Engineer: The target is electron transfer flavoprotein subunit beta, with this sequence: MSQLRVLVGCKRVIDYAVKVRVKPDKTGVVKEGVKHSMNPFDEIALEEAVRLKEKQVASEVIAVSCGPQACQETLRTALAMGADRALHVEVSGSEYEGLLPLGVAKILAALVKKEEANLVVLGKQAIDDDCNQTGQMLAALLDWPQATFASAVSVEGEGLAVTREVDGGLENVRLSLPAVVTADLRLNEPRYATLPNIMV

The starting minibinder is: SRREWFMMTLKVEGNRFHIIVEGYATKKERERILAETAFEFFGDEPDLSISVEADSDEEDEMANFTIRFSAPASVYERKLAEVN

Predicted complex (target, then binder):
Amino acid sequence: MSQLRVLVGCKRVIDYAVKVRVKPDKTGVVKEGVKHSMNPFDEIALEEAVRLKEKQVASEVIAVSCGPQACQETLRTALAMGADRALHVEVSGSEYEGLLPLGVAKILAALVKKEEANLVVLGKQAIDDDCNQTGQMLAALLDWPQATFASAVSVEGEGLAVTREVDGGLENVRLSLPAVVTADLRLNEPRYATLPNIMV
Amino acid sequence: SRREWFMMTLKVEGNRFHIIVEGYATKKERERILAETAFEFFGDEPDLSISVEADSDEEDEMANFTIRFSAPASVYERKLAEVN
């Protein structure tokens, strides 16, 4: 099997909460907040792709985000985590508000074909009962096998061995490549972004 | 150990389809990106415009760069339809 070219979907979350507290001695306010630039589950997906590259089973990691200009910050985080390049499909205003999982999947499918990717890794939304909609639609558009809720992934021969988190425990499956995989939060522990990778 | 990277943004604005590539790379890599992007997204599009900016033009230096492609919005619509 040739080395993998991995495409990772990276979604922007609501960026941060700023908490305002009055100082105990009353002289002013303290602002606190952490800006989140990427869906935490997509951080896990990206980390796994970068690990595959570090293990030399993948040759390239491409981060993709569909959304408003603010998604560029999400993609800068992905580059800092080790993605080789980023693709931003800018969609804003009412067009973004109407962008459904099928629309995202169509864009991803086009990019997969142009980049000749053979593995797509997406993050899971923990509160979304239909959290694999984009991945399922993408796999159908490409006619690729998929594995969802992955808690372990390894390249074995010309395919993938995937352990899935399912109701009642774990399920081990094998997929042919090319394939779509949706990461579970147990897959890995994402690294911190490295400033030198993206600073000028 | 600053490594090469780039970000490609695809957007439609008004009647124009834009691709903006920004990054940090050698001249050889920037030229490869320009040629591949022009070919793969625009082909023979007669109304394609391209601009390139970089903070160095030396062959062996890394440079911050921006490449801007602009073409009729119909180019994007045709590319998206090819998925279906």

Every structure and binding outcome discussed here is predicted by computation, not measured.

What does the binder replacement Arg2Met do?

Analyst: Arg2 sits in a loop and touches the target's Val200. Predicted affinity is essentially unchanged. Met2 rests against target Asn197 instead, and binder Val83 loses contact with target Ala109. The start remains the running best.

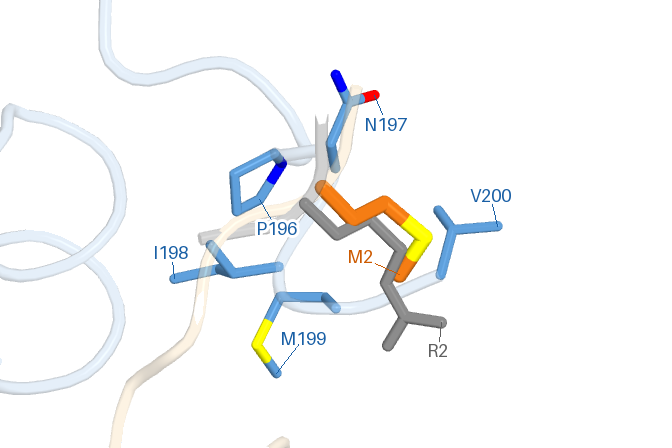
Arg2Met, with the old side chain gray, the new one orange, and target residues including Asn197 and Val200 blue. Only one of the repeated predictions is pictured each time, with dashes for its possible hydrogen bonds; some don't hold up in repeat predictions, and the text doesn't count them.

Engineer: What about Met8Trp with Glu40Asp?

Analyst: Met8, in the first strand, forms backbone hydrogen bonds with target Ala86 and His88 and touches Leu87. In the first helix, Glu40's backbone bonds to target Lys114. Computed binding holds level, so neither replacement is kept. Trp8 preserves the strand contacts, probably because backbone pairing asks little of this side chain. Asp40 has no steady contact, and binder Glu22 loses its salt bridge to target Arg76, without evident cost.

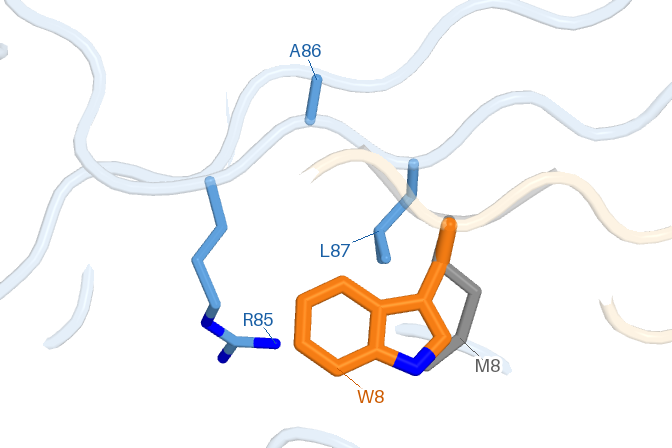
Met8Trp beside target Arg85, Ala86 and Leu87.

Engineer: And Leu10Ala with Asn64Asp?

Analyst: Leu10 continues the backbone pairing with target His88 and Glu90 and leans on Val89. Asn64, in the fourth strand, grazes target Val200. Predicted affinity decreases, and the mutant is dropped. Ala10 keeps the backbone bonds but loses Val89, while Asp64 has no steady partner. Reduced hydrophobic packing is a plausible cause, though the two replacements cannot be separated.

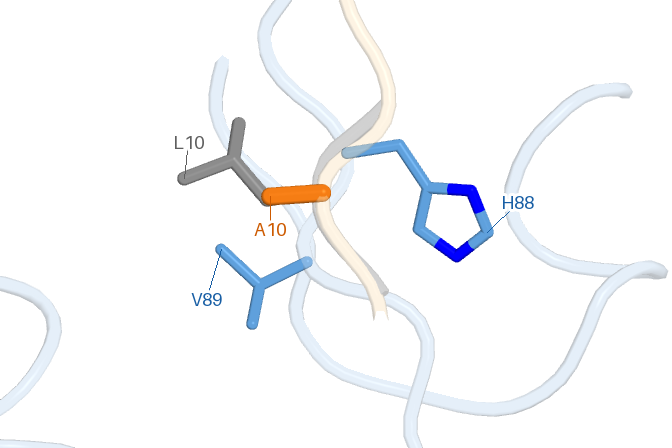
Leu10Ala beside target His88 and Val89.

Engineer: How does Phe41Tyr fare?

Analyst: Phe41, in the first helix, lies against target Lys114. Computed binding goes up, and this mutant becomes the running best. Tyr41 keeps that contact and adds a hydrogen bond to target Glu115. The ring likely preserves the packing while its new hydroxyl reaches the carboxylate.

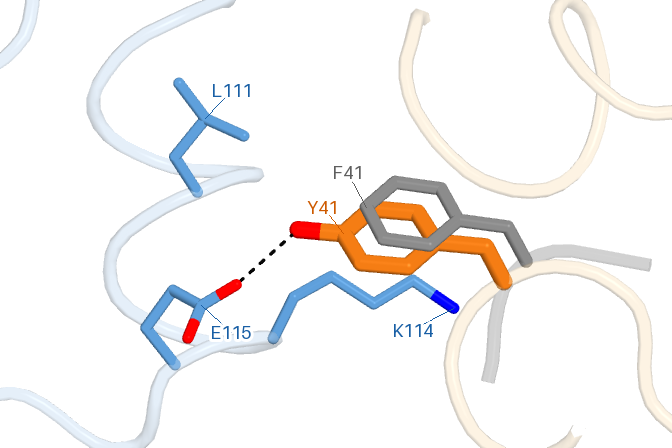
Phe41Tyr with target Leu111, Lys114 and Glu115.

Engineer: What happens with Phe6Ile and Met7Ser?

Analyst: Both are in the first strand. Phe6 touches target Arg85 and pairs with the backbone of Ala86, while Met7 nestles against target Gln72, Leu75 and Ala86. By the model, this mutant is far less likely to bind, and it is discarded. It has no reliable placement on the target, so new contacts cannot be read. Small, polar serine may fail to fill methionine's largely hydrophobic site, but Ile6 could also contribute.

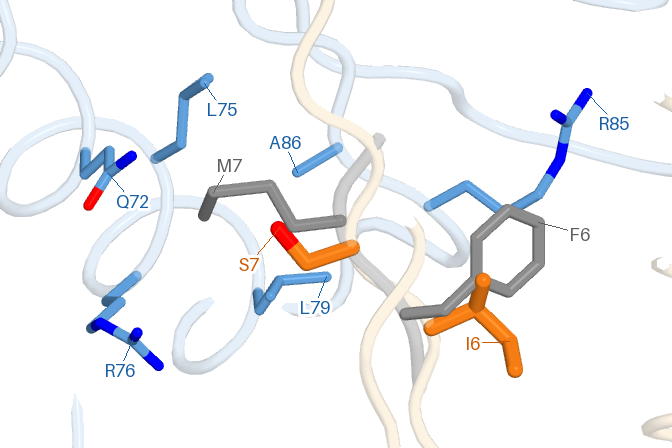
Phe6Ile and Met7Ser with target residues including Gln72, Leu75, Arg85 and Ala86.

Engineer: And Leu10Lys with Lys11Glu?

Analyst: In the running best, Leu10 pairs with the backbone of target His88 and Glu90, and its strand neighbour Lys11 touches Glu90. Predicted affinity decreases sharply, so neither is kept. The model finds no dependable bound arrangement. Glu11 may repel target Glu90, and Lys10 may put a charge in hydrophobic surroundings.

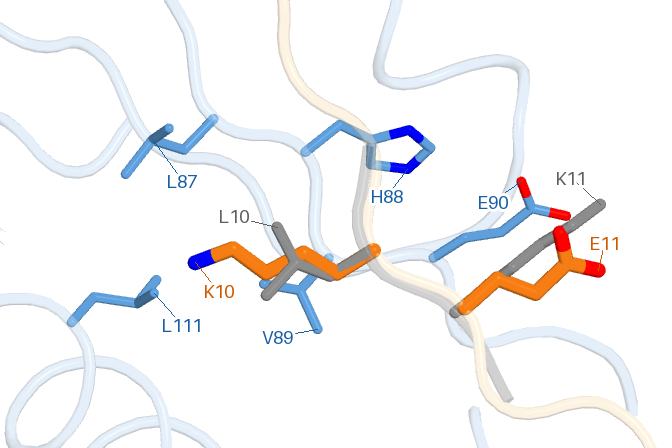
Leu10Lys and Lys11Glu laid onto the earlier design's pose, near target His88, Val89, Glu90 and Leu111.

Engineer: What do Tyr24Ser and Leu80Trp do?

Analyst: Tyr24, in the second strand, has no steady target contact, and Leu80, in the second helix, brushes target Lys106 and Ala110. Computed binding goes down, and the running best stands. Trp80 presses against target Ala110 and Leu111, Ser24 stays out of contact, and binder Phe6 loses its backbone bond to target Ala86. The bulky indole may shift the binder, or losing Tyr24 may unsettle its fold.

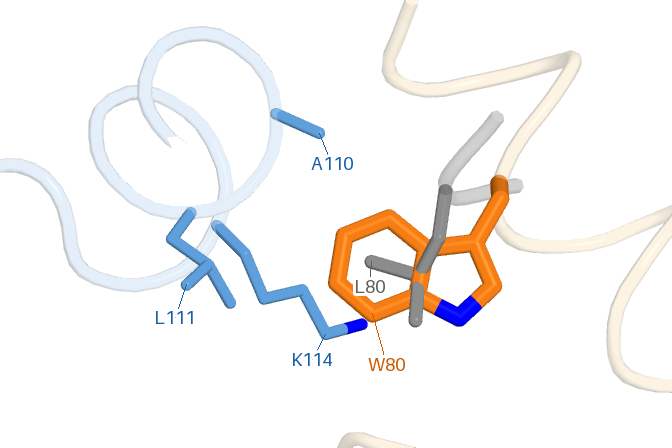
Leu80Trp with target Ala110, Leu111 and Lys114.

Engineer: How about Leu10Ile with Glu40Asp?

Analyst: Both old residues bond through their backbones, Leu10 to target His88 and Glu90, and Glu40 to target Lys114. Predicted affinity stays about the same, and neither is carried forward. All those bonds persist, and Ile10 touches target Val89. Each replacement preserves its side chain's character, which probably explains the tolerance.

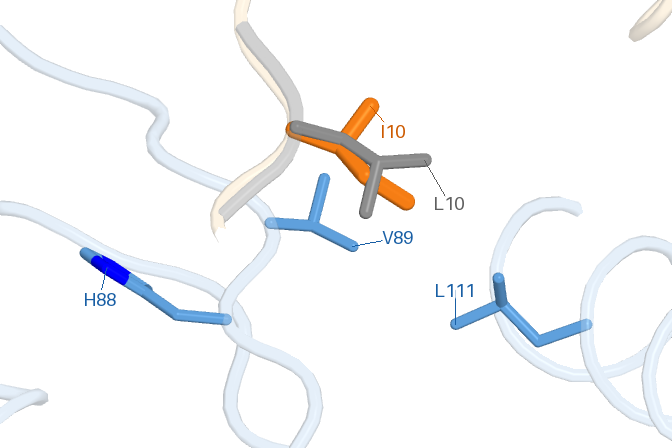
Leu10Ile with target His88, Val89 and Leu111.

Engineer: What about Glu40Arg with Lys79Met?

Analyst: Glu40 has its backbone bond to target Lys114, which Lys79, in the second helix, only grazes. Predicted affinity increases greatly, making this the running best. Arg40 keeps the backbone bond and forms a salt bridge with target Glu115, though it approaches the target's positive Arg5 and Arg85. Met79 settles against target Ala110 and Lys114. Binder Tyr41 and Leu80 gain packing with target Glu115 and Ile107 respectively, while binder Arg3 loses a bond to target Ala83. Complementing Glu115 and removing a positive charge beside Lys114 may both help, but neither is isolated.

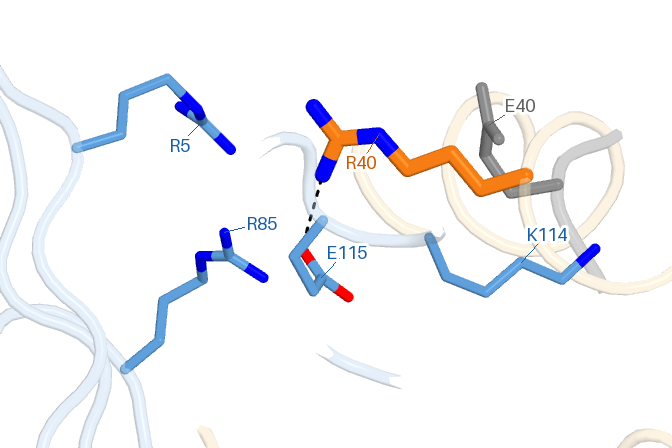
Glu40Arg with target Arg5, Arg85, Lys114 and Glu115.

Engineer: And Met8Ile with Met62Ala?

Analyst: Met8 pairs with the target strand and touches its Leu87, while Met62, in a loop, has no steady target contact. The mutant is about as likely to bind, by the model, and is set aside. Ile8 reproduces methionine's contacts and Ala62 makes none, suggesting neither methionine is essential. Binder Arg40 now bonds to the backbone of target Lys114 instead of through its own, and lies against Lys114 and Glu115.

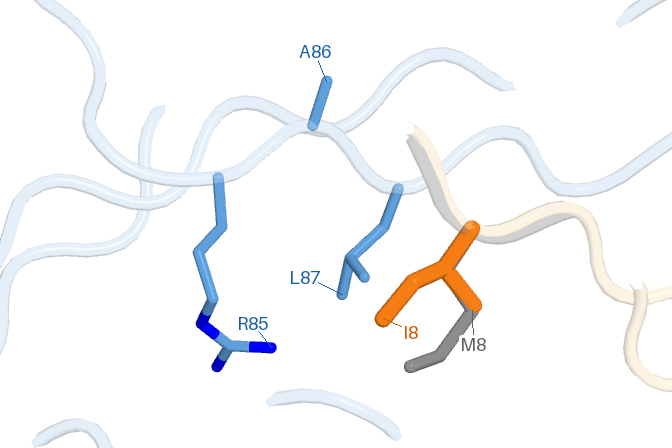
Met8Ile beside target Arg85, Ala86 and Leu87.

Engineer: What comes of Trp5Val with Thr9Asn?

Analyst: In the first strand, Trp5 skims target Leu79, while Thr9 hydrogen-bonds to target Gln72 and touches His88. Computed binding hardly moves, so the running best stays. Val5 brushes target Asp84 and Val200, Asn9 bonds to target His88 and Glu90, and binder Arg3 regains its bond to target Ala83. One set of polar contacts seems to substitute for another.

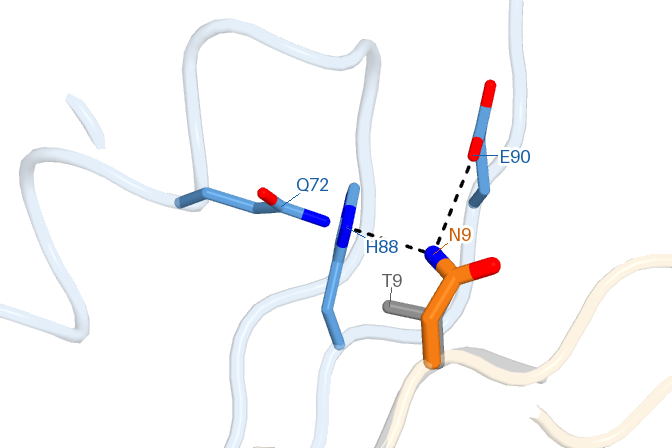
Thr9Asn with target Gln72, His88 and Glu90.

Engineer: How do Phe6Val and Phe39Arg fare?

Analyst: Phe6 currently just rests against target Arg85, and Phe39, in the first helix, has no steady target partner. By the model, this mutant is more likely to bind, and it becomes the running best. Val6 keeps the Arg85 contact and restores the backbone bond to target Ala86. Arg39 forms a salt bridge with target Glu116, and binder Arg40 gains packing against target Lys114. Valine's preference for strands and the added charge pair are both plausible contributors.

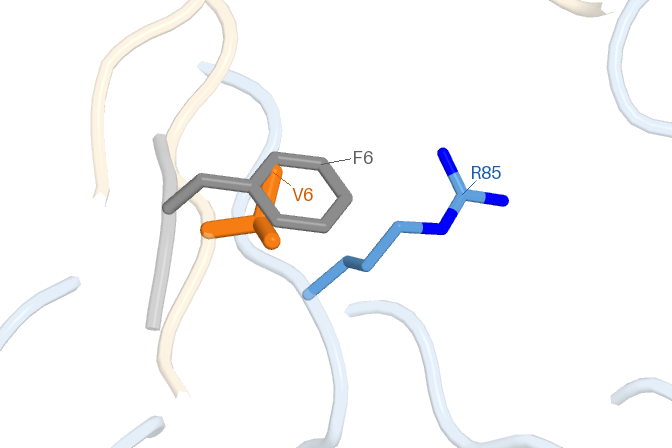
Phe6Val beside target Arg85.

Engineer: And Val6Glu with Tyr41Glu?

Analyst: Val6 has those contacts with target Arg85 and Ala86. Tyr41 lies against target Leu111, Lys114 and Glu115, hydrogen-bonding to the last. Computed binding goes down steeply, and the mutant is dropped. Glu6 retains valine's contacts, but Glu41 loses the ring's packing and puts a negative charge near Glu115. The bridge from binder Arg39 to target Glu116 also disappears. The contacts point toward position 41, although it is not changed alone here.

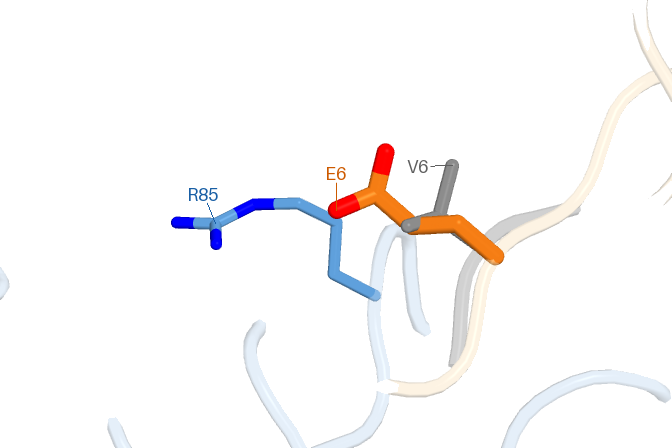
Val6Glu beside target Arg85.

Engineer: What about Met8Tyr with Arg39Glu?

Analyst: Met8 holds its backbone pairing and touches target Leu87, and Arg39 bridges to target Glu116. Predicted affinity is about level, so both old residues stay. Tyr8 keeps the strand contacts and also reaches target Arg85, while Glu39 has no steady partner. Binder Val6 and Thr9 lose their packing against target Arg85 and His88, and binder Arg40 gains a bond to the backbone of target Lys114. The Glu116 bridge thus looks dispensable, unless the new contacts compensate.

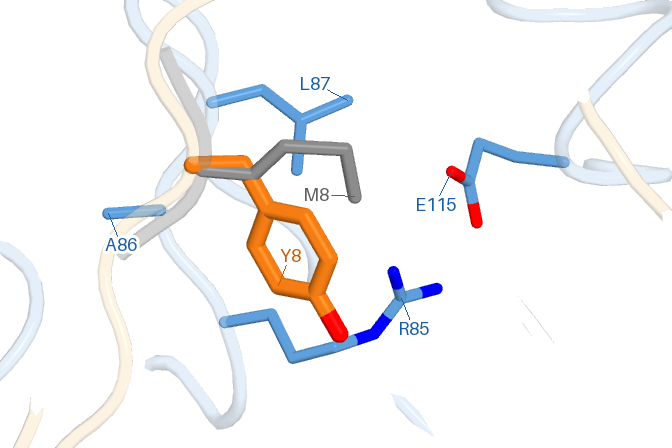
Met8Tyr with target Arg85, Ala86, Leu87 and Glu115.

Engineer: What do Arg3Lys and Met7Ile do?

Analyst: Arg3, in the opening loop, bonds to the backbone of target Leu79, and Met7 contacts target Gln72, Leu75 and Ala86. There is little change in computed binding, and neither is kept. Lys3 only grazes Leu79, while Ile7 sits against Leu79 and Ala86. Binder Val6 and Arg40 lose some packing. Another hydrophobic side chain apparently serves at position 7.

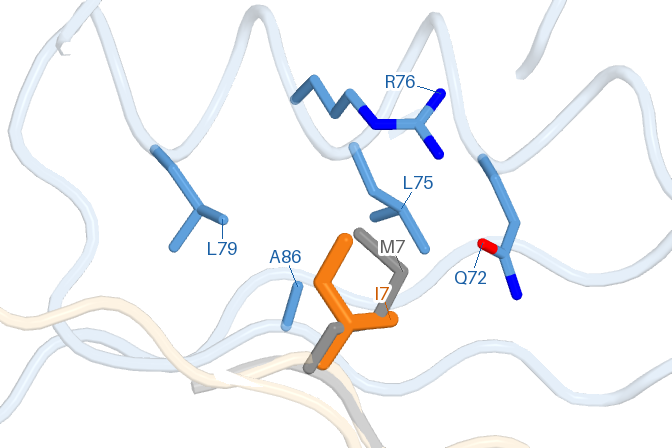
Met7Ile with target Gln72, Leu75, Arg76, Leu79 and Ala86.

Engineer: How about Asn84Ser?

Analyst: Asn84, at the binder's end, lightly touches target Lys106. The modelled likelihood of binding is much the same, and the running best stands. Ser84 makes the same glancing contact, so this position probably contributes little.

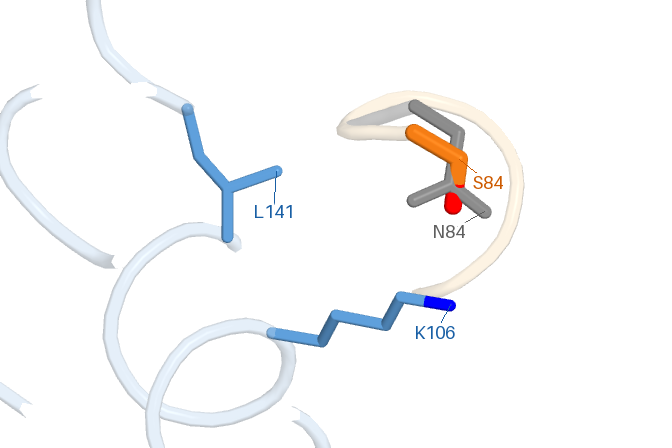
Asn84Ser with target Lys106 and Leu141.

Engineer: And Met8Leu?

Analyst: Met8 pairs with target Ala86 and His88 and leans on Leu87. Predicted affinity holds steady, so methionine stays. Leu8 keeps all these contacts, as tryptophan, isoleucine and tyrosine do, suggesting that the exact side-chain shape matters little here.

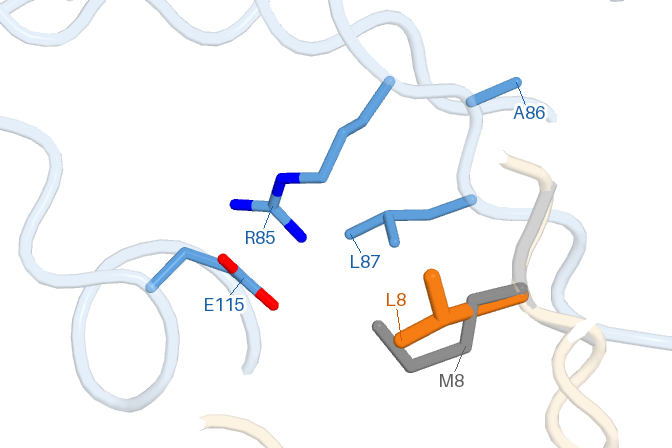
Met8Leu with target Arg85, Ala86, Leu87 and Glu115.

Engineer: Which design is best overall?

Analyst: The one carrying Phe6Val, Phe39Arg, Glu40Arg, Phe41Tyr and Lys79Met. By the model it is far more likely to bind than the start, and its interface is confidently predicted. Its sequence is: SRREWVMMTLKVEGNRFHIIVEGYATKKERERILAETARRYFGDEPDLSISVEADSDEEDEMANFTIRFSAPASVYERMLAEVN

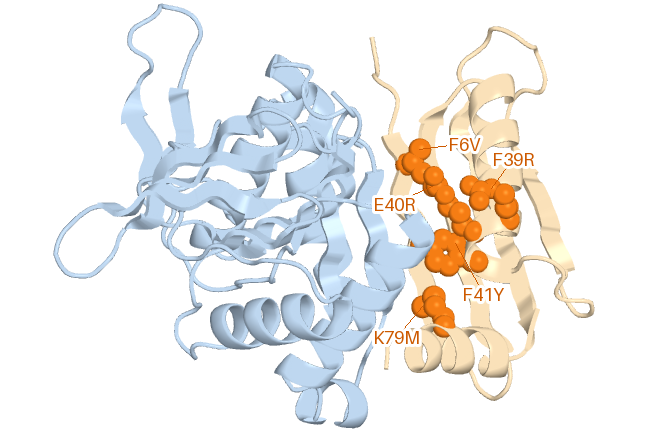
The final complex, with the target pale blue, the binder pale orange, and side chains that differ from the start as orange spheres.

Engineer: What does this target want from a binder?

Analyst: The predictions favor a strand whose positions 6, 8 and 10 pair with the backbone of target Ala86, His88 and Glu90. Valine suits binder position 6, methionine or isoleucine 7, and leucine or isoleucine 10, while 8 accepts varied hydrophobic or aromatic side chains.

They also favor helices covering the target's Ile107 to Glu115. Binder Tyr41 has the clearest individual support, combining ring packing with a hydrogen bond to Glu115. Binder Arg40 and Met79 are favored as a pair, offering a positive charge to Glu115 and a neutral surface to Ala110 and Lys114. Binder Leu80 and Val83 extend the hydrophobic contact, while a positive charge at 39 appears optional.

The warnings all come from paired replacements, so they are less certain. The predictions argue against small side chains at binder positions 7 and 10, a charge at 10, acidic residues facing target Glu90 or Glu115, and a bulky ring at binder position 80.